The target was a bacterial cold shock domain-containing protein.

Target sequence: MAERVKGRVKWFSRVKGYGFIQPDGEGAEDVFVHYSAIVGEGFRNLDEGERVEFTIEDSPKGPQAANVVKLQE

Starting nanobody (VHH), numbered sequentially like the target: QVQLVESGGGLVQPGGSLRLSCAASGFTLSDFDVNWYRQVPGQGLEWVTSIFTDGGTRYADSVKGRFTVSRDNPKSTVSLQMNSLKPEDTGVYYCMAVLDGDPDNMHWGQGTQVTVSS

A model of the two together, with the target as the first chain:
């Protein structure tokens, strides 16, 4: 079962529909996030600096954020 | 065969410059956004800069004012000009091409080593 990770949005482009998240923790890798990974019914976008919780999924194309949930902090 | 290959890495003294190149074969790079990452020893991959299909750019705060990304669509290449290099910039630099934000159509290079040392 994939571990939930907290992090902060480095940037997200609403036009391109992707961006990067910096996970919490020293030396953690920046993780690609596509808008389709964002949980919710409304606009699937993120704001720079926004706190999020997510899983990191390995794929043949490299690690990507999945099940991205915005946190109230 | 589809390939993305980085080149231009090397050993340079602090304050020096290097120009990295990311060259595509087997596909049209002009349809792709290109992202540069680096892996600093003891750290995970860090996003460095992006250049989009429309020519727009983004830079990590740690490299703003020192690095410039550009694209040459006729040559199917993207270049990363790195000026005022610091020891902290040492690492393996990778380029990644993604088709207009489509996570199912990404290509990664093998990386090129940059070493900044006296």
């Amino acid at each position: 079962m994939a571990e939930r990770v907290k992090g902060r949005v480095k940037w997200f482009s609403r036009v391109k529909g992707y961006g990067f998240i910096q996970p919490d923790g020293e030396g953690a890798e920046d993780v690609f996030v596509h808008y389709s990974a964002i949980v919710g019914e409304g606009f699937r976008n993120l704001d720079e600096g926004e706190r999020v919780e997510f899983t990191i999924e390995d794929s043949p194309k490299g690690p990507q954020a999945a099940n991205v949930v915005k946190l109230q902090e | 065969q589809v390939q993305l290959v980085e080149s231009g890495g090397g050993l340079v003294q602090p304050g020096g410059s290097l120009r990295l190149s990311c060259a595509a074969s087997g596909f049209t790079l002009s349809d792709f956004d290109v992202n540069w990452y680096r892996q600093v020893p003891g750290q995970g991959l860090e996003w460095v800069t992006s250049i989009f299909t429309d020519g727009g750019t983004r830079y990590a705060d740690s490299v703003k004012g020192r690095f410039t990304v550009s694209r040459d669509n006729p040559k199917s290449t993207v270049s990363l000009q790195m000026n005022s290099l610091k020891p902290e910039d040492t690492g393996v630099y990778y380029c990644m091409a993604v088709l207009d934000g489509d996570p199912d159509n990404m290509h990664w290079g093998q990386g090129t080593q940059v070493t900044v040392s006296s």

All structures and binding outcomes described here came from computation, and none was measured.

Against the target, the N105P variant was predicted to perform worse than the starting design, which remained the reference. Binder N105, in CDR3, had only grazed target K61, yet with proline the complex could not be modelled reliably. Proline restricts the backbone and lacks an amide hydrogen, so it may have disturbed the loop's shape.

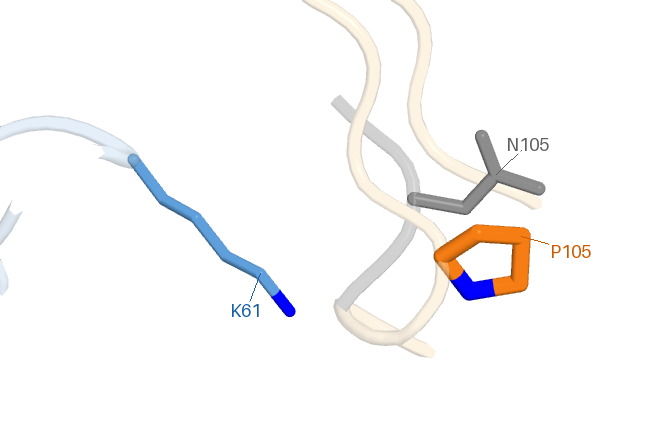
N105P is shown near target K61, with the old side chain gray, the new one orange and target residues blue. Dashes in these pictures mark polar contacts in a single prediction; only those that persist from model to model count as bonds in the text.

With N35L in the binder's CDR1, the complex was expected to be less stable. The asparagine had rested against target F20, while the leucine variant had no dependable placement. An aromatic neighbor might seem to invite leucine, but this site may need a smaller, polar side chain.

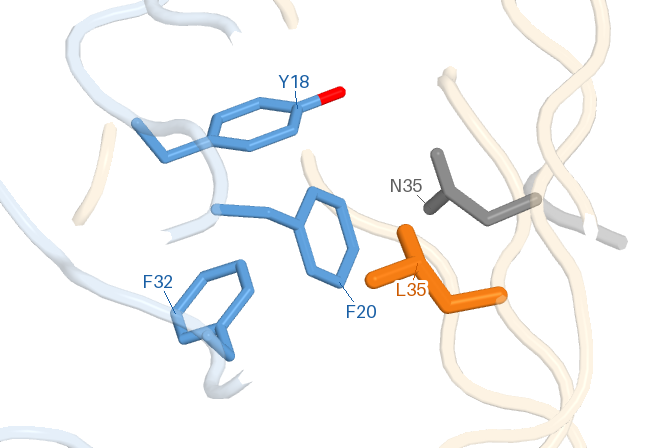
N35L is shown with target Y18, F20 and F32.

With S50G, the binder was expected to bind more tightly, and this variant became the reference. The CDR2 serine had only brushed target W11, and glycine made no lasting contact. Elsewhere, a backbone hydrogen bond to target K61 shifted from binder D104 to M106. Removing the side chain may have eased the fit around W11, though the contacts gave no clear explanation.

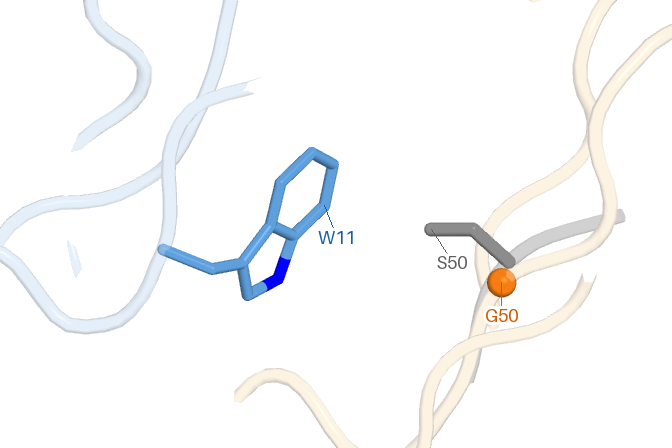
S50G is shown beside target W11.

The P103H edit appeared to impair modelled binding severely. This CDR3 proline had lain against target F32 and H34, and with histidine no trustworthy arrangement emerged. Its compact, rigid ring probably both shaped the loop and fitted those aromatic side chains in a way the larger, polar histidine could not.

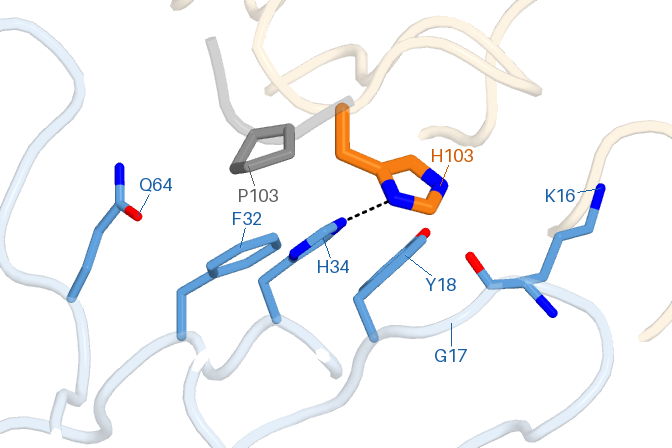
P103H is shown with target residues including Y18, F32, H34 and Q64.

Relative to the reference, V98I gave a better predicted binder and was carried forward. In CDR3, valine had contacted target Y18, and isoleucine kept that contact while also reaching F32. The extra carbon seemed to fill nonpolar space between the rings while preserving valine's branching next to the backbone.

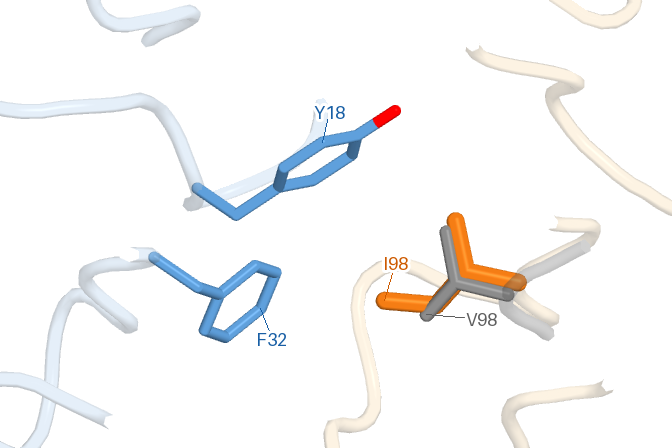
V98I is shown with target Y18 and F32.

It seemed that M106I left predicted affinity lower. The CDR3 methionine had touched target F32 and K61, and its backbone had hydrogen-bonded to K61. The shorter isoleucine kept only the packing against K61, and a hydrogen bond from binder N35 to target Y18 also disappeared. Together these losses may explain the decline.

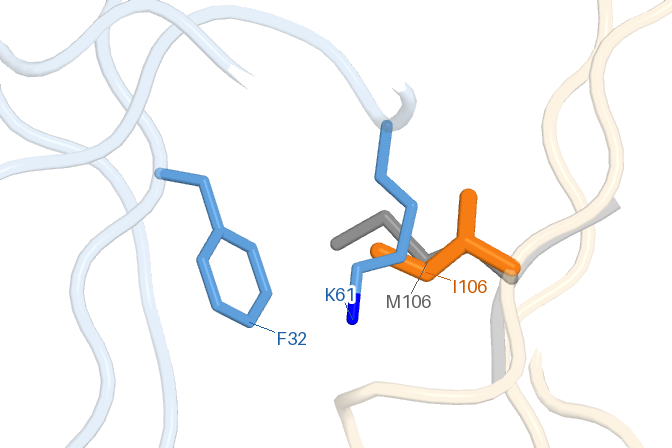
M106I is shown with target F32 and K61.

The D33E variant was predicted to perform far worse than the reference. Binder D33, in CDR1, had nestled against target K16 and Y18, forming a salt bridge with the lysine and a hydrogen bond with the tyrosine. Glutamate kept the charge but left the binding mode uncertain, suggesting that the carboxylate's exact reach mattered.

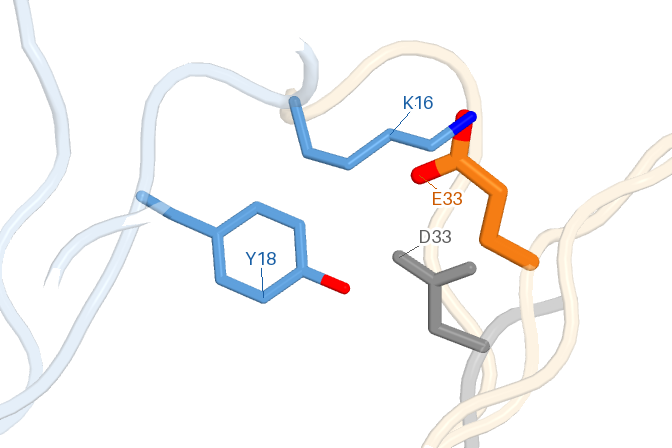
D33E is shown with target K16 and Y18.

With L99K+D104E+N105L+M106I, all in CDR3, the complex was expected to be more stable, and the whole set entered the reference. Binder position 99 had no persistent target contact before or after. E104 only skimmed target K61, to which the D104 backbone had been hydrogen-bonded in the preceding reference, and L105 lost the asparagine's faint touch on that lysine. I106 gave up target F32 but retained both the packing and the backbone bond to K61.

These contacts did not explain the gain, and no single edit could be credited. M106I had been unfavorable alone, so its neighbors may have compensated for it or changed how the loop held it.

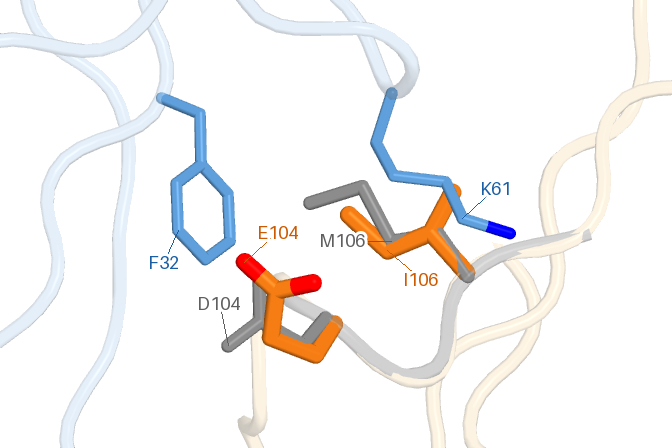
The M106I and D104E edits are shown with target F32 and K61.

With D100Y, the binder was expected to bind much less tightly. This CDR3 aspartate had formed a salt bridge with target K16 in the starting design, but by now it was only in marginal contact, as was the tyrosine replacing it. Direct contacts therefore did not account for the drop. Losing negative charge near the lysine, or adding bulk to the loop, may have contributed.

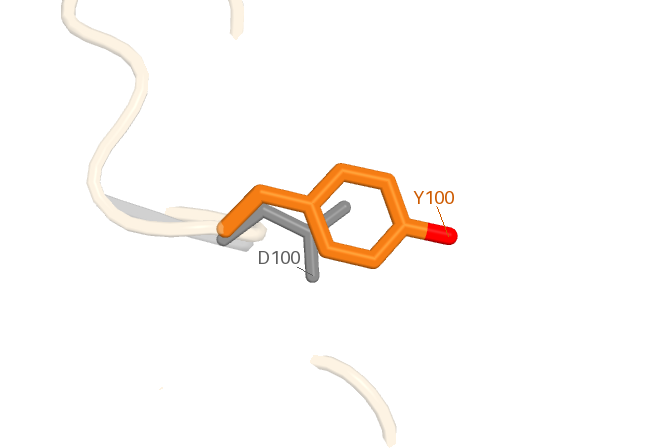
D100Y is shown, with no target residue close enough to be drawn.

The I98L edit appeared to impair modelled binding sharply. Isoleucine had spanned target Y18 and F32, whereas the leucine variant could not be placed with confidence. The side chains are equal in size and similarly hydrophobic, which pointed to the position of the branch as the important difference.

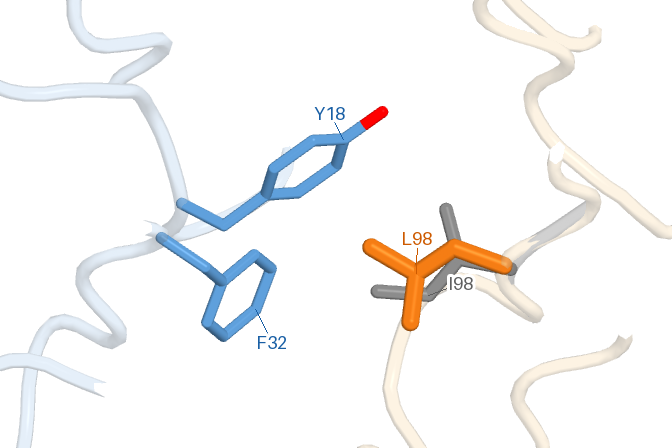
I98L is shown with target Y18 and F32, with the variant laid onto the earlier design's pose.

Relative to the reference, T53V gave a poorer predicted binder. The CDR2 threonine had hydrogen-bonded to target K16, which valine hardly reached. Valine has nearly the same shape but a methyl in place of the hydroxyl, so the missing bond was the likely cause.

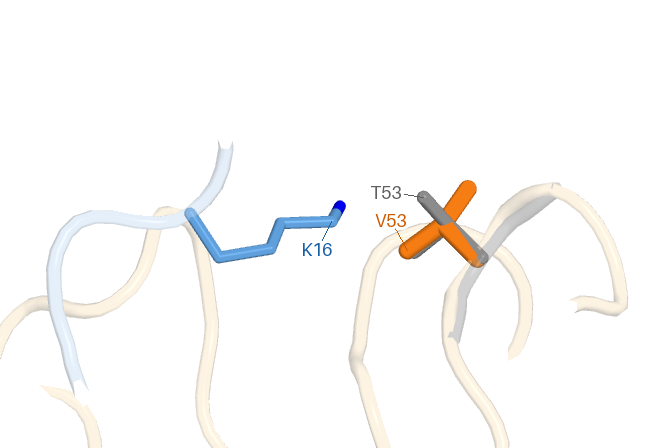
T53V is shown beside target K16.

It seemed that D33F+F52I+D100L+G101L left predicted affinity far lower. In the reference, binder D33 had held target K16 and Y18, and F52 in CDR2 had leaned on target W11 and K16. In CDR3, D100 had been at the edge of K16, and G101 had lightly touched target K16, Y18, F32 and H34. The variant had no reliable binding geometry. Stripping acidic groups from around the lysine and crowding the glycine site were plausible causes, but the edits could not be judged separately.

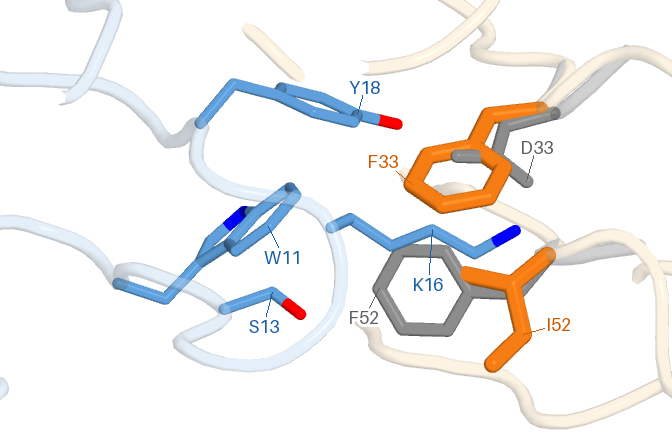
The D33F and F52I edits are shown with target W11, S13, K16 and Y18, with the variant laid onto the earlier design's pose.

The D33E variant, now built on the reference with the altered CDR3, was again predicted to perform far worse. Aspartate's bonds to target K16 and Y18 gave way to an unresolved interface. The CDR3 changes had apparently made no allowance for a longer acid.

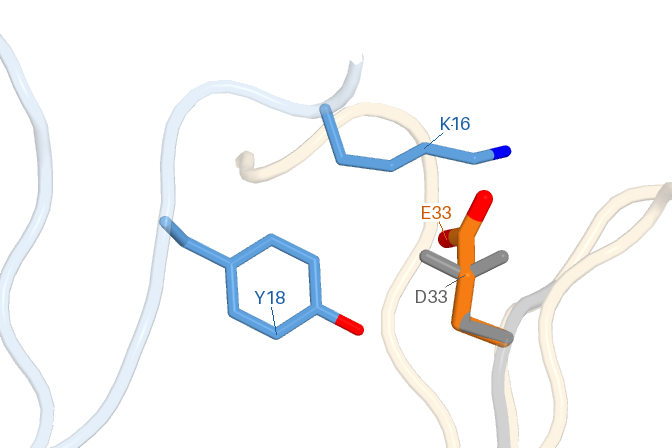
D33E is shown with target K16 and Y18, with the variant laid onto the earlier design's pose.

With D33W, the complex was expected to be much less stable, and no credible model of it was obtained. Tryptophan can in principle stack with a tyrosine or lie against a lysine. Here it removed the charge partner of target K16 and was probably too bulky for aspartate's place beside Y18.

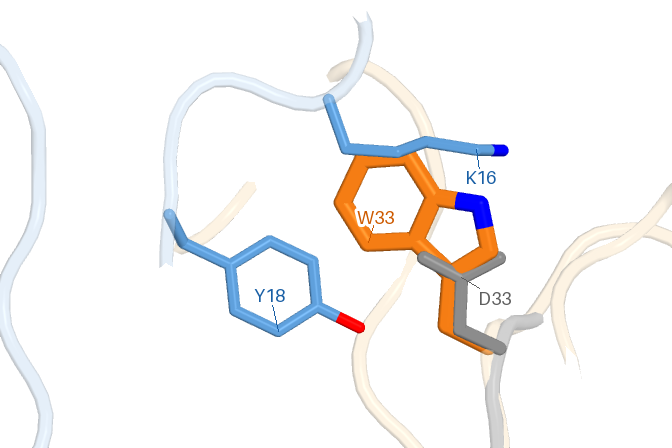
D33W is shown with target K16 and Y18, with the variant laid onto the earlier design's pose.

With D33P, the binder was expected to bind far less tightly, and its position on the target was indeterminate. Proline is compact, but its side chain can form neither aspartate's salt bridge to target K16 nor its hydrogen bond to Y18. Small size alone did not appear to be enough.

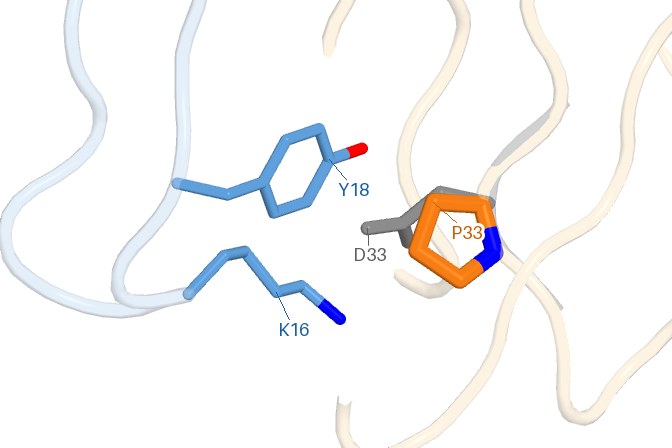
D33P is shown with target K16 and Y18, with the variant laid onto the earlier design's pose.

The I98V edit, a return to the starting residue, appeared to impair modelled binding greatly. Valine retained target Y18 but lost F32, and the surrounding contacts rearranged. Binder P103 left target F32 and Q64 for Y18, and the I106 backbone lost its bond to target K61. Binder M96 picked up F32 and D100 regained its salt bridge to target K16, without making up the loss. Isoleucine thus seemed to help seat the whole loop.

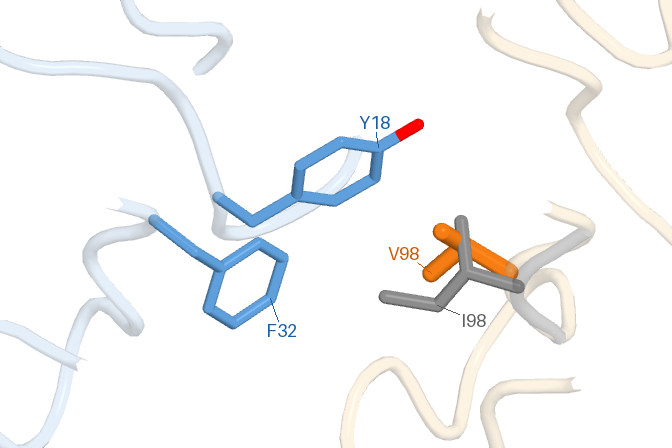
I98V is shown with target Y18 and F32.

Relative to the reference, D33M gave a much poorer predicted binder, with no convincing docked arrangement. Methionine is flexible but uncharged, and could not be expected to replace aspartate's polar bonds to target K16 and Y18. Like the other substitutions here, it suggested a need for both short reach and negative charge.

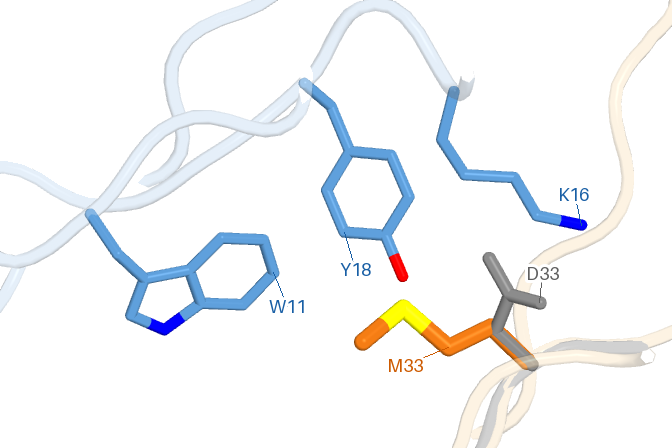
D33M is shown with target W11, K16 and Y18, with the variant laid onto the earlier design's pose.

It seemed that I106R left predicted affinity higher, and the edit was kept. Isoleucine had engaged only target K61, through packing and a backbone hydrogen bond. Arginine lay along target K61 and G62, and hydrogen-bonded to Q64 and to the backbone of K61, G62 and P63. Its long side chain and donor-rich tip probably suited the exposed carbonyls of this stretch, despite the nearby positive lysine.

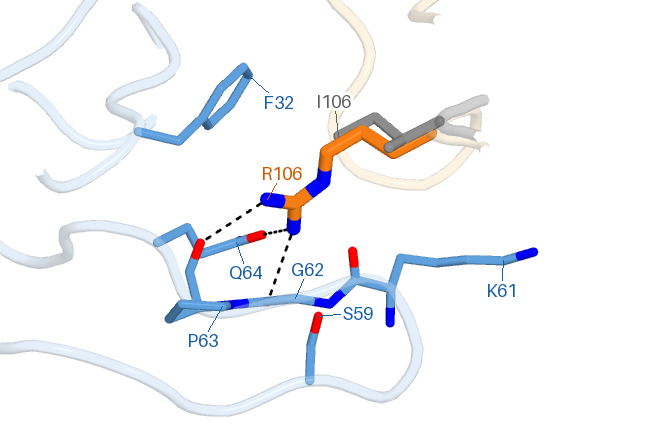
I106R is shown with target F32, S59, K61, G62, P63 and Q64.

That variant was the best overall, with a confidently modelled interface and far better predicted binding than the starting design. It carried S50G+V98I+L99K+D104E+N105L+M106R.

Final sequence: QVQLVESGGGLVQPGGSLRLSCAASGFTLSDFDVNWYRQVPGQGLEWVTGIFTDGGTRYADSVKGRFTVSRDNPKSTVSLQMNSLKPEDTGVYYCMAIKDGDPELRHWGQGTQVTVSS

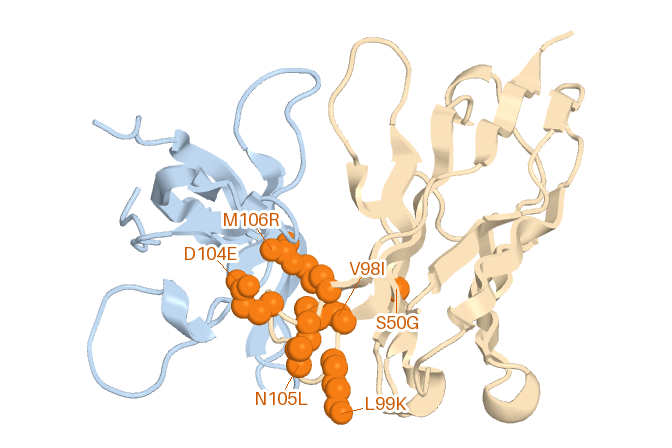
The final complex is shown with the target pale blue, the binder pale orange and the side chains that differ from the start as orange spheres.

For this target, the predictions favored close-fitting contacts on the exposed aromatic rings, bordered by precise polar bonds. Target K16 and Y18 were best served by aspartate at binder position 33, supported by the T53 hydroxyl at K16 and by N35, which bonded to Y18 and touched target F20. Isoleucine was preferred at binder position 98, across target Y18 and F32, and proline at 103, against target F32, H34 and Q64. Arginine at binder position 106 suited the target stretch from K61 to Q64. Glycine at 50 and aspartate at 100 were also favored, for reasons the contacts left unclear.

Other binder residues contributed to the final model without being tested individually. W47, F52 and R58 covered target W11, while Y37 and W47 met target F20. The framework from Q43 to W47 ran along target G27, E29 and D30, largely through backbone hydrogen bonds, and W108 bonded to the backbone of target K61.

The predictions argued against every replacement tried for binder D33, valine or leucine at 98, tyrosine at 100, histidine at 103 and proline at 105. They also disfavored trading the polar N35 or T53 for hydrophobic residues of similar shape, even on this aromatic-rich surface.